Student: How does a nanobody grip a site where greasy side chains and exposed backbone lie among charged residues? The target is a beta/gamma crystallin 'Greek key' domain-containing protein from Euteleostomi.

Target: MESVQASGTQCKIQLYEKADFGGQAFESTEDCPSVLERFRTREVHSCKVLEGVWVFYEHPNLRSRQYLLEKGEYHKPVDWGAVSSTVQSFRHLAE

Starting nanobody: EVQLVESGGGLVQTGGSLRLSCTASGSVLFLHQVGWYRQVPGTQYELVAGIGRKGARLYEDSVKGRFTISRDNAKNTLYLQMNSLKPEDTGMYYCAGFDDEEESHSWGQGTQVTVSS

Modelled complex:
Amino acid sequence: MESVQASGTQCKIQLYEKADFGGQAFESTEDCPSVLERFRTREVHSCKVLEGVWVFYEHPNLRSRQYLLEKGEYHKPVDWGAVSSTVQSFRHLAE
Amino acid sequence: EVQLVESGGGLVQTGGSLRLSCTASGSVLFLHQVGWYRQVPGTQYELVAGIGRKGARLYEDSVKGRFTISRDNAKNTLYLQMNSLKPEDTGMYYCAGFDDEEESHSWGQGTQVTVSS
Repeated sequence: MESVQASGTQCKIQLYEKADFGGQAFESTEDCPSVLERFRTREVHSCKVLEGVWVFYEHPNLRSRQYLLEKGEYHKPVDWGAVSSTVQSFRHLAE
Repeated sequence: EVQLVESGGGLVQTGGSLRLSCTASGSVLFLHQVGWYRQVPGTQYELVAGIGRKGARLYEDSVKGRFTISRDNAKNTLYLQMNSLKPEDTGMYYCAGFDDEEESHSWGQGTQVTVSS
């Protein structure tokens, strides 16, 4: 019973190297002030928001243009409203 | 073509309130990345408040607790309630929504908010 329910994860996002969930995938349950330092990229081309609400930022340290992502699948940057694949930090949105 | 019309700006004293409205043709306000943006002179547009299709709300740190974004589906209208206004809130305010088919934001023409000391 508990193993089925017990992920314990309040927020979760998966980031993909290529559009349509292609290429290398990364997962986070925490804020990321530097995508470059943690994942060795400055770009996200698709993503899946599995739990919680997330915010992408074009610059490190949660600065510059920001994009709100609710639970769902984003096949390419325009699906979260961006014209660029640049994502250099991100955070979960409390509540 | 989607059209967005802002209203409700004006001149107000510090500590005052304004309510901005944005009425859309069609349903674009309920697609993606719907929100209010402001342009600070010499800078790019900044998101002030955003609202997602499922109701998540995102606020710029400087306005959190003072501004409230809301949406009235029946009137196809987006609102920004601005309380406890400060001179730093002065600027041109735009509503926008992302149109998946055009792969771009649709922008209104803006409404001026001026907060005097």

Tutor: It has to cover the nonpolar patches while giving buried polar groups partners. All structures and binding outcomes here are computed, and none has been measured. Numbering is sequential along each chain, not an antibody scheme. Replacements are in the binder, the residues they touch are the target's, and the baseline is the best design so far.

Student: Binder Gln33 in CDR1 rests on Trp80 and hydrogen-bonds to its backbone. Gly50 and Gly52 in CDR2 graze Leu68, Gly52 also Glu70, and Asp100 in CDR3 brushes Val78. Should p.Gln33Asn, p.Gly50Ser, p.Gly52Gln and p.Asp100Glu go into affinity maturation together?

Tutor: No; they seem to undermine predicted binding severely. No reliable complex emerges. Filling the glycine positions may crowd the interface, but no single replacement can be blamed.

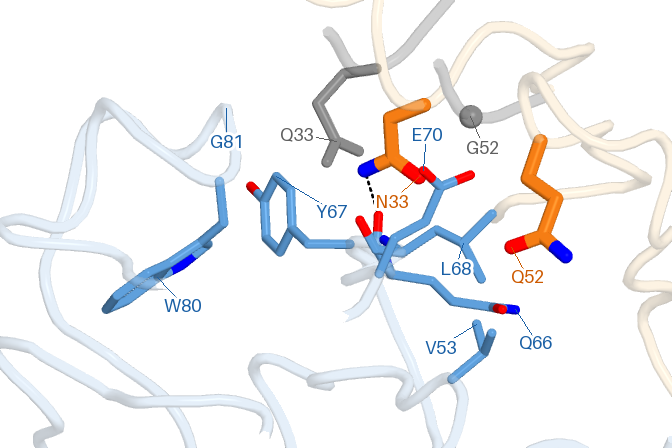
Close-up of p.Gln33Asn and p.Gly52Gln near Leu68, Glu70 and Trp80, with old side chains gray, new ones orange and target residues blue. Each close-up shows one of several predicted models, with close polar atoms joined by dashes; only those that persist from model to model count as bonds in the text.

Student: In CDR2, Arg53, Lys54 and Ala56 hydrogen-bond to Glu70 through their backbones. Lys54 also bonds to Lys71's backbone, Ala56 nestles against Val53 and Glu70, and Arg57 skims Leu93. Weaker or stronger with p.Arg53Asp, p.Lys54Leu, p.Ala56Phe and p.Arg57Lys?

Tutor: Far weaker, by prediction, with no dependable docking. Less positive charge near Glu70 or extra bulk at binder position 56 could each contribute.

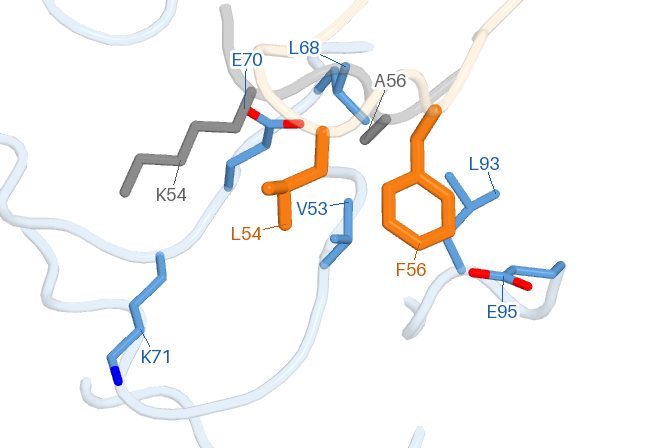
p.Ala56Phe and p.Lys54Leu beside target Val53, Glu70 and Lys71.

Student: His32 in CDR1 only brushes Asp79. With p.His32Val, would binding suffer?

Tutor: No, predicted binding improves, and this becomes the baseline. Val32 lies against Trp80 and Gly81, while binder Gln33 gains contact with Leu68 and Phe98 with Val83. A compact nonpolar side chain probably fits this patch better, even though binder Asp100 now approaches the like-charged Asp79.

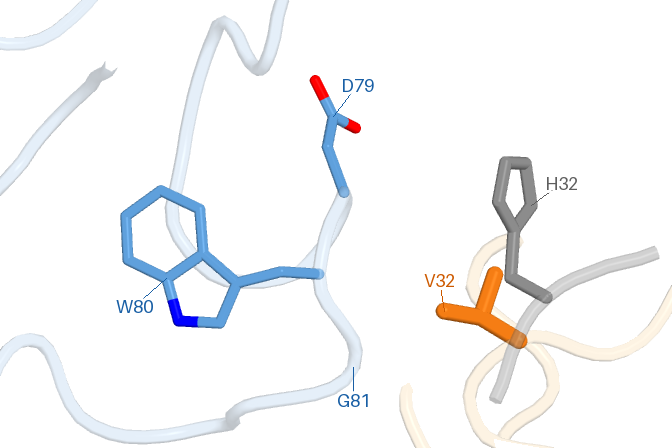
p.His32Val with target Asp79, Trp80 and Gly81.

Student: Val28 and Phe30 make no lasting contact, and His105 grazes Gly81. Gln33 now touches Tyr67, Leu68 and Trp80, bonding to the backbones of the latter two. True or false: p.Val28Ile, p.Phe30Arg, p.Gln33Met and p.His105Asp together change binding very little.

Tutor: False; modelled binding improves, and all four join the baseline. Met33 gives up the hydrogen bonds but lies against Tyr67 and Leu68, suitable partners for a flexible nonpolar chain. Asp105 forms a salt bridge with Arg65, and Asp100's close approach to Asp79 disappears. Ile28 and Arg30 make no steady contact. The credit belongs to the set.

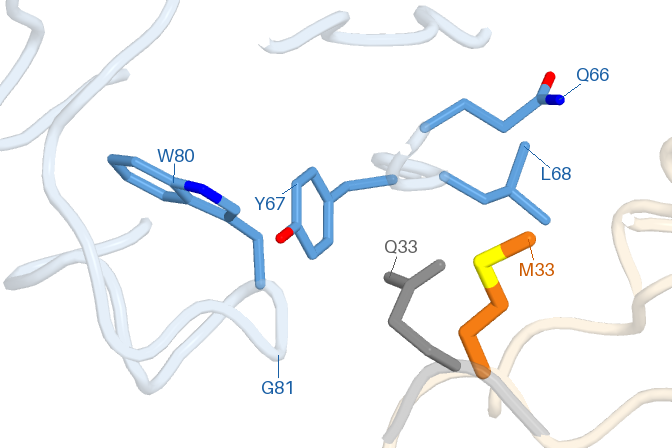
p.Gln33Met near target Tyr67, Leu68 and Trp80.

Student: Gly52 lightly touches Leu68 and Glu70. Should p.Gly52Ala go forward?

Tutor: No; predicted binding drops sharply, leaving no credible pose. One methyl group is enough, so the loop probably needs either the empty space or a backbone shape that favors glycine.

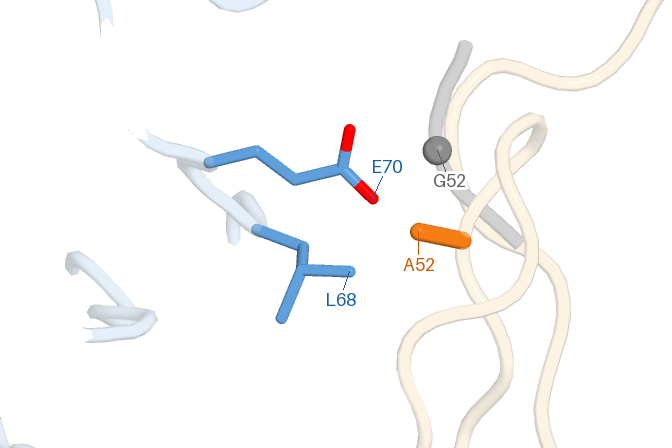
p.Gly52Ala beside target Leu68 and Glu70.

Student: Asp100 currently has no steady partner. Weaker or stronger with p.Asp100Leu?

Tutor: Neither, in the predictions, so the baseline stays. Leucine just reaches Val78 and Asp79, while framework Leu47 loses contact with Gln66. It probably buries too little to help.

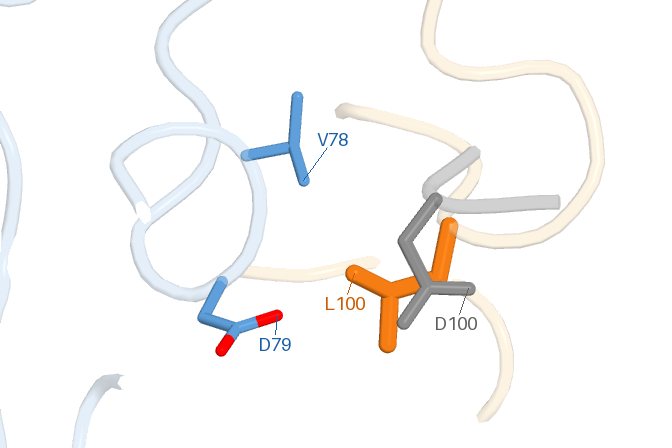
p.Asp100Leu near target Val78 and Asp79.

Student: Glu102 in CDR3 also lacks a steady partner. Would binding suffer with p.Glu102Thr?

Tutor: No, it is expected to hold steady, and the baseline is unchanged. Threonine makes no lasting contact either, so this position likely lies outside the interface.

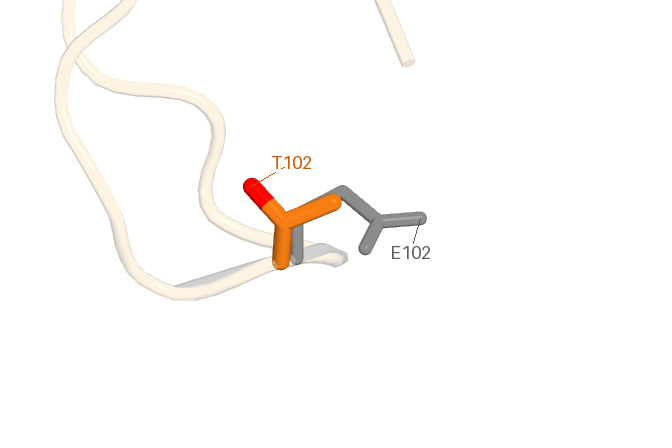
p.Glu102Thr, with no target residue close enough to draw.

Student: Arg53's backbone bonds to Glu70, and Asp105 pairs with Arg65. Leu58 covers Val55, Gln66 and Leu68, while Phe98 covers Val78, Gly81 and Val83. True or false: p.Arg53Met, p.Leu58Arg, p.Phe98Tyr and p.Asp105Ser change binding very little.

Tutor: False; computed binding deteriorates greatly, and the pose becomes uncertain. Arginine would put charge on a largely nonpolar patch near target Arg91, although the other replacements could matter as much.

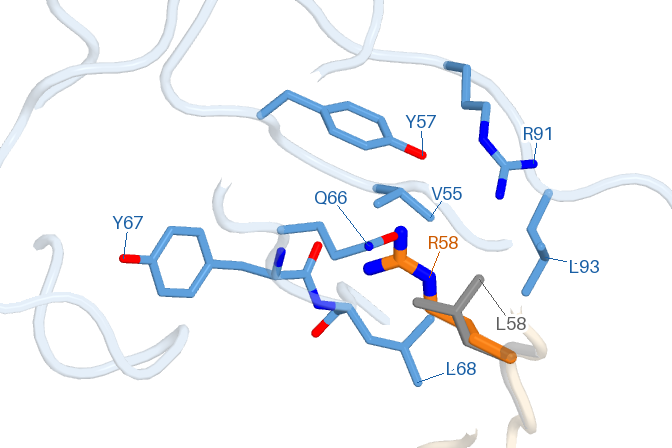
p.Leu58Arg, overlaid on the baseline pose, near target Val55, Leu68 and Arg91.

Student: Arg53's contact with Glu70 is through its backbone. Should p.Arg53Leu go into maturation?

Tutor: No; it seems to damage predicted binding badly, with no trustworthy complex. The contacts don't explain this, since leucine offers the same backbone. Arginine may support the loop's shape or attract the acidic target residue from a distance.

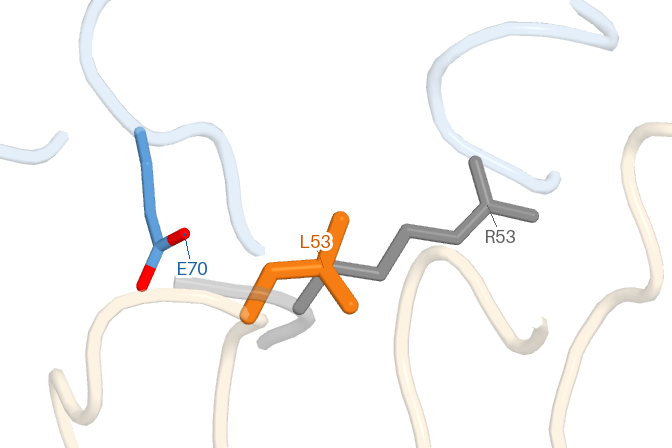
p.Arg53Leu beside target Glu70.

Student: Gly52 skims Leu68 and Glu70, Gly55's backbone bonds to Glu70, Leu58 covers Val55, Gln66 and Leu68, and Asp100 is free. Weaker or stronger with p.Gly52Thr, p.Gly55Asn, p.Leu58Ala and p.Asp100Glu?

Tutor: Much weaker, as modelled, and the binder finds no convincing position. Losing Gly52 might suffice, given the alanine result, and shortening Leu58 would also uncover nonpolar surface.

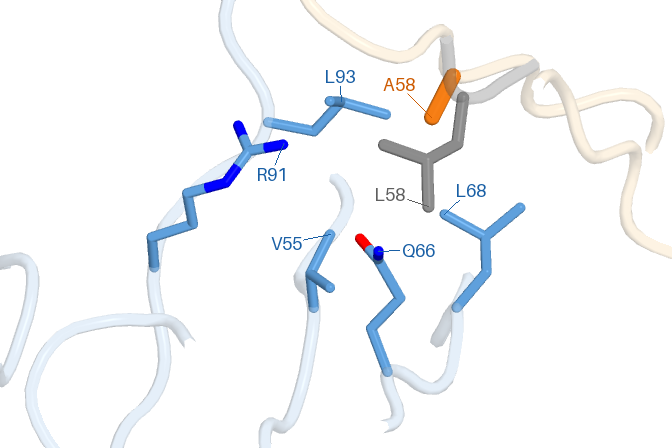
p.Leu58Ala, overlaid on the baseline pose, near target Val55, Gln66 and Leu68.

Student: Take those same two glycines and Leu58, plus Phe98 on Val78, Gly81 and Val83. Would binding suffer with p.Gly52Met, p.Gly55Gln, p.Leu58Tyr and p.Phe98Leu?

Tutor: Yes, predicted binding suffers heavily, without a reliable pose. CDR2 may be overfilled, but with Gly52 replaced too, the other three cannot be judged individually.

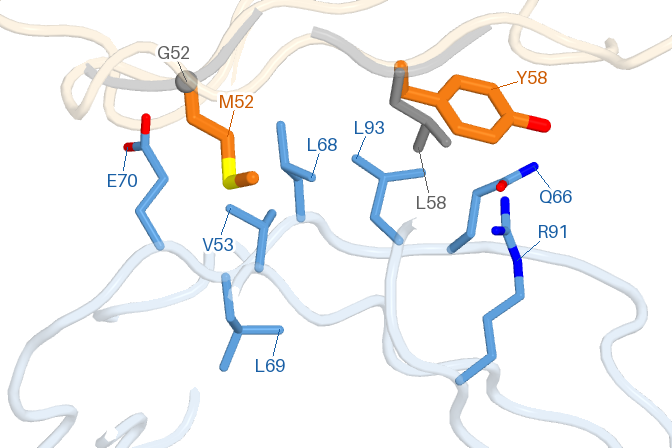
p.Leu58Tyr and p.Gly52Met, overlaid on the baseline pose, near target Gln66, Leu68 and Glu70.

Student: Ala56 sits against Val53 and Glu70, its backbone bonding to the glutamate. True or false: p.Ala56Lys changes binding very little.

Tutor: False; computed binding falls steeply, and no dependable complex forms. Lysine could in principle pair with Glu70, but its long chain probably cannot fit where a methyl group sits.

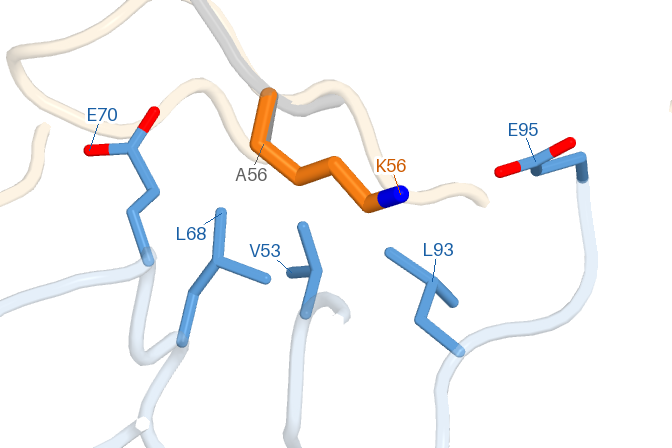
p.Ala56Lys, overlaid on the baseline pose, near target Val53 and Glu70.

Student: Asp105 makes the salt bridge with Arg65. Should p.Asp105Asn go forward?

Tutor: Optional; predicted binding seems unaffected, and the baseline keeps aspartate. Asparagine loses the bridge and gains no steady partner. The pair thus appears to contribute little, perhaps because water competes for both charges.

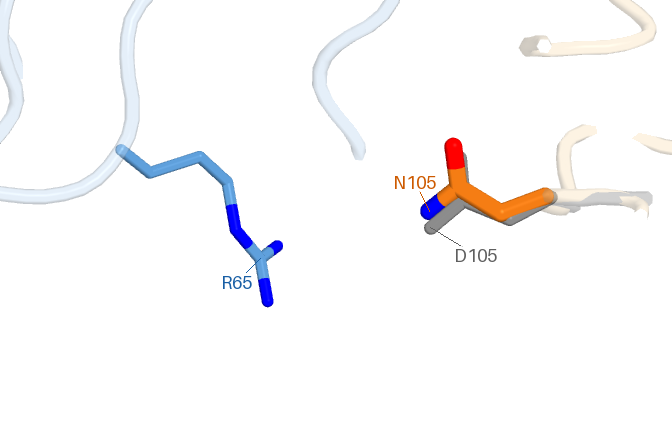
p.Asp105Asn near target Arg65.

Student: Returning to Ala56, against Val53 and Glu70, is the binder weaker or stronger with p.Ala56Ile?

Tutor: Far weaker, by prediction. Isoleucine touches Leu68 and Glu70, but the binder shifts. Its Arg53 and Gly55 lose their backbone bonds to Glu70, and Leu58 leaves Gln66. Since lysine also fares badly, size is the likely problem.

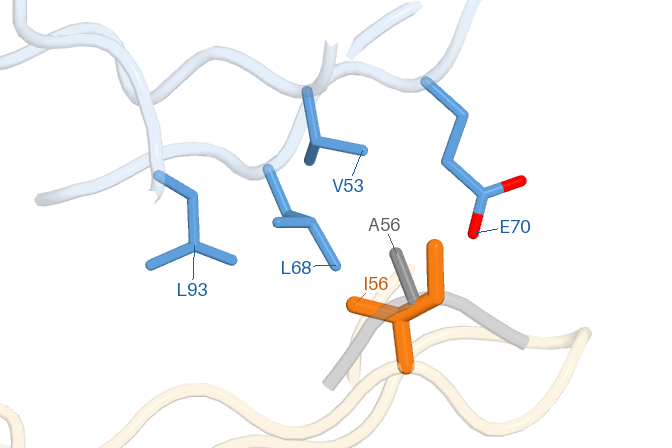
p.Ala56Ile among target Val53, Leu68 and Glu70.

Student: Gly52 lies just within reach of Leu68 and Glu70. Would binding suffer with p.Gly52Arg?

Tutor: Yes, modelled binding suffers greatly, with no credible docking. A charge complementary to Glu70 apparently cannot compensate at a position that rejects even alanine.

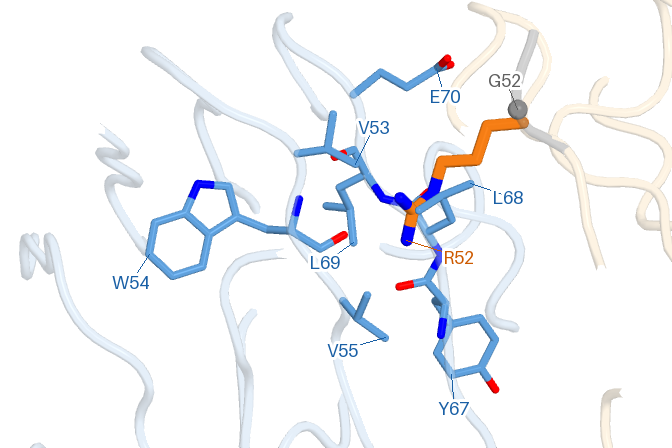
p.Gly52Arg, overlaid on the baseline pose, near target Leu68 and Glu70.

Student: Met33 rests on Tyr67 and Leu68, Gly52 grazes Leu68 and Glu70, Asp100 is free, and Asp105 pairs with Arg65. True or false: p.Met33Phe, p.Gly52Trp, p.Asp100Thr and p.Asp105Gly change binding very little.

Tutor: False; predicted binding deteriorates drastically, and the pose is unresolved. Tryptophan in the glycine's place is the likeliest cause, though it is not isolated here.

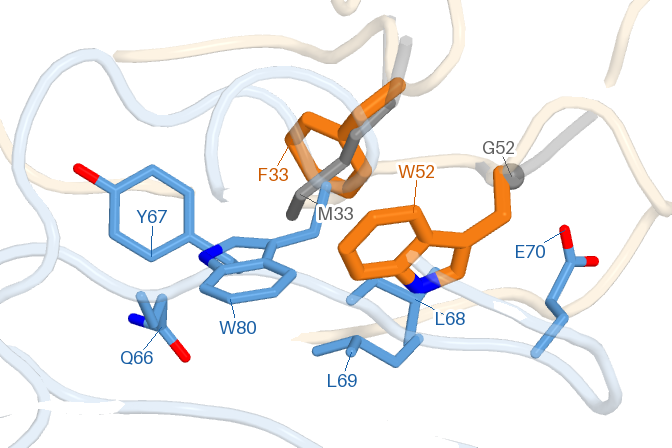
p.Gly52Trp and p.Met33Phe, overlaid on the baseline pose, near target Tyr67, Leu68 and Glu70.

Student: Which design comes out best?

Tutor: The one carrying p.Val28Ile, p.Phe30Arg, p.His32Val, p.Gln33Met and p.His105Asp. It has a confidently modelled interface and is predicted to bind far better than the start.

Its sequence: EVQLVESGGGLVQTGGSLRLSCTASGSILRLVMVGWYRQVPGTQYELVAGIGRKGARLYEDSVKGRFTISRDNAKNTLYLQMNSLKPEDTGMYYCAGFDDEEESDSWGQGTQVTVSS

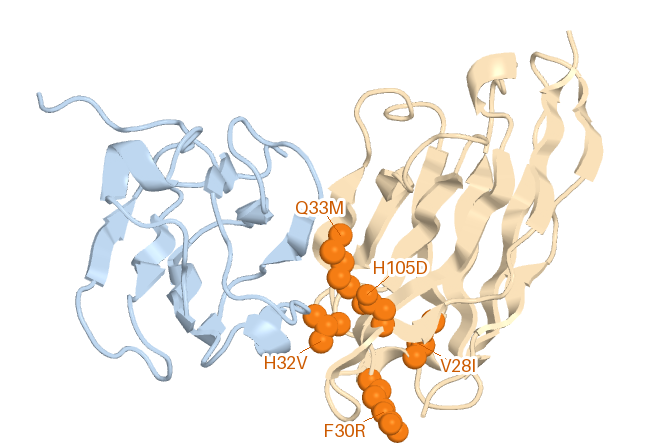
The final complex, target pale blue and binder pale orange, with side chains that differ from the start as orange spheres.

Student: So what does this target want?

Tutor: The predictions favor a compact CDR2 whose backbone, from binder positions 53 to 56, hydrogen-bonds to target Glu70. Keep Gly52, Arg53 and a small Ala56, since single replacements at each are very costly.

They also favor nonpolar cover nearby: binder Val32 on Trp80 and Gly81, Met33 on Tyr67 and Leu68, Leu58 on Val55 and Leu68, and Phe98 on Val78, Gly81 and Val83. Of these, only Val32's benefit is isolated. Binder positions 100, 102 and 105 tolerate the single replacements tried, without gain. Above all, avoid adding bulk at binder positions 52 and 56, even when it offers an attractive charge or more nonpolar surface.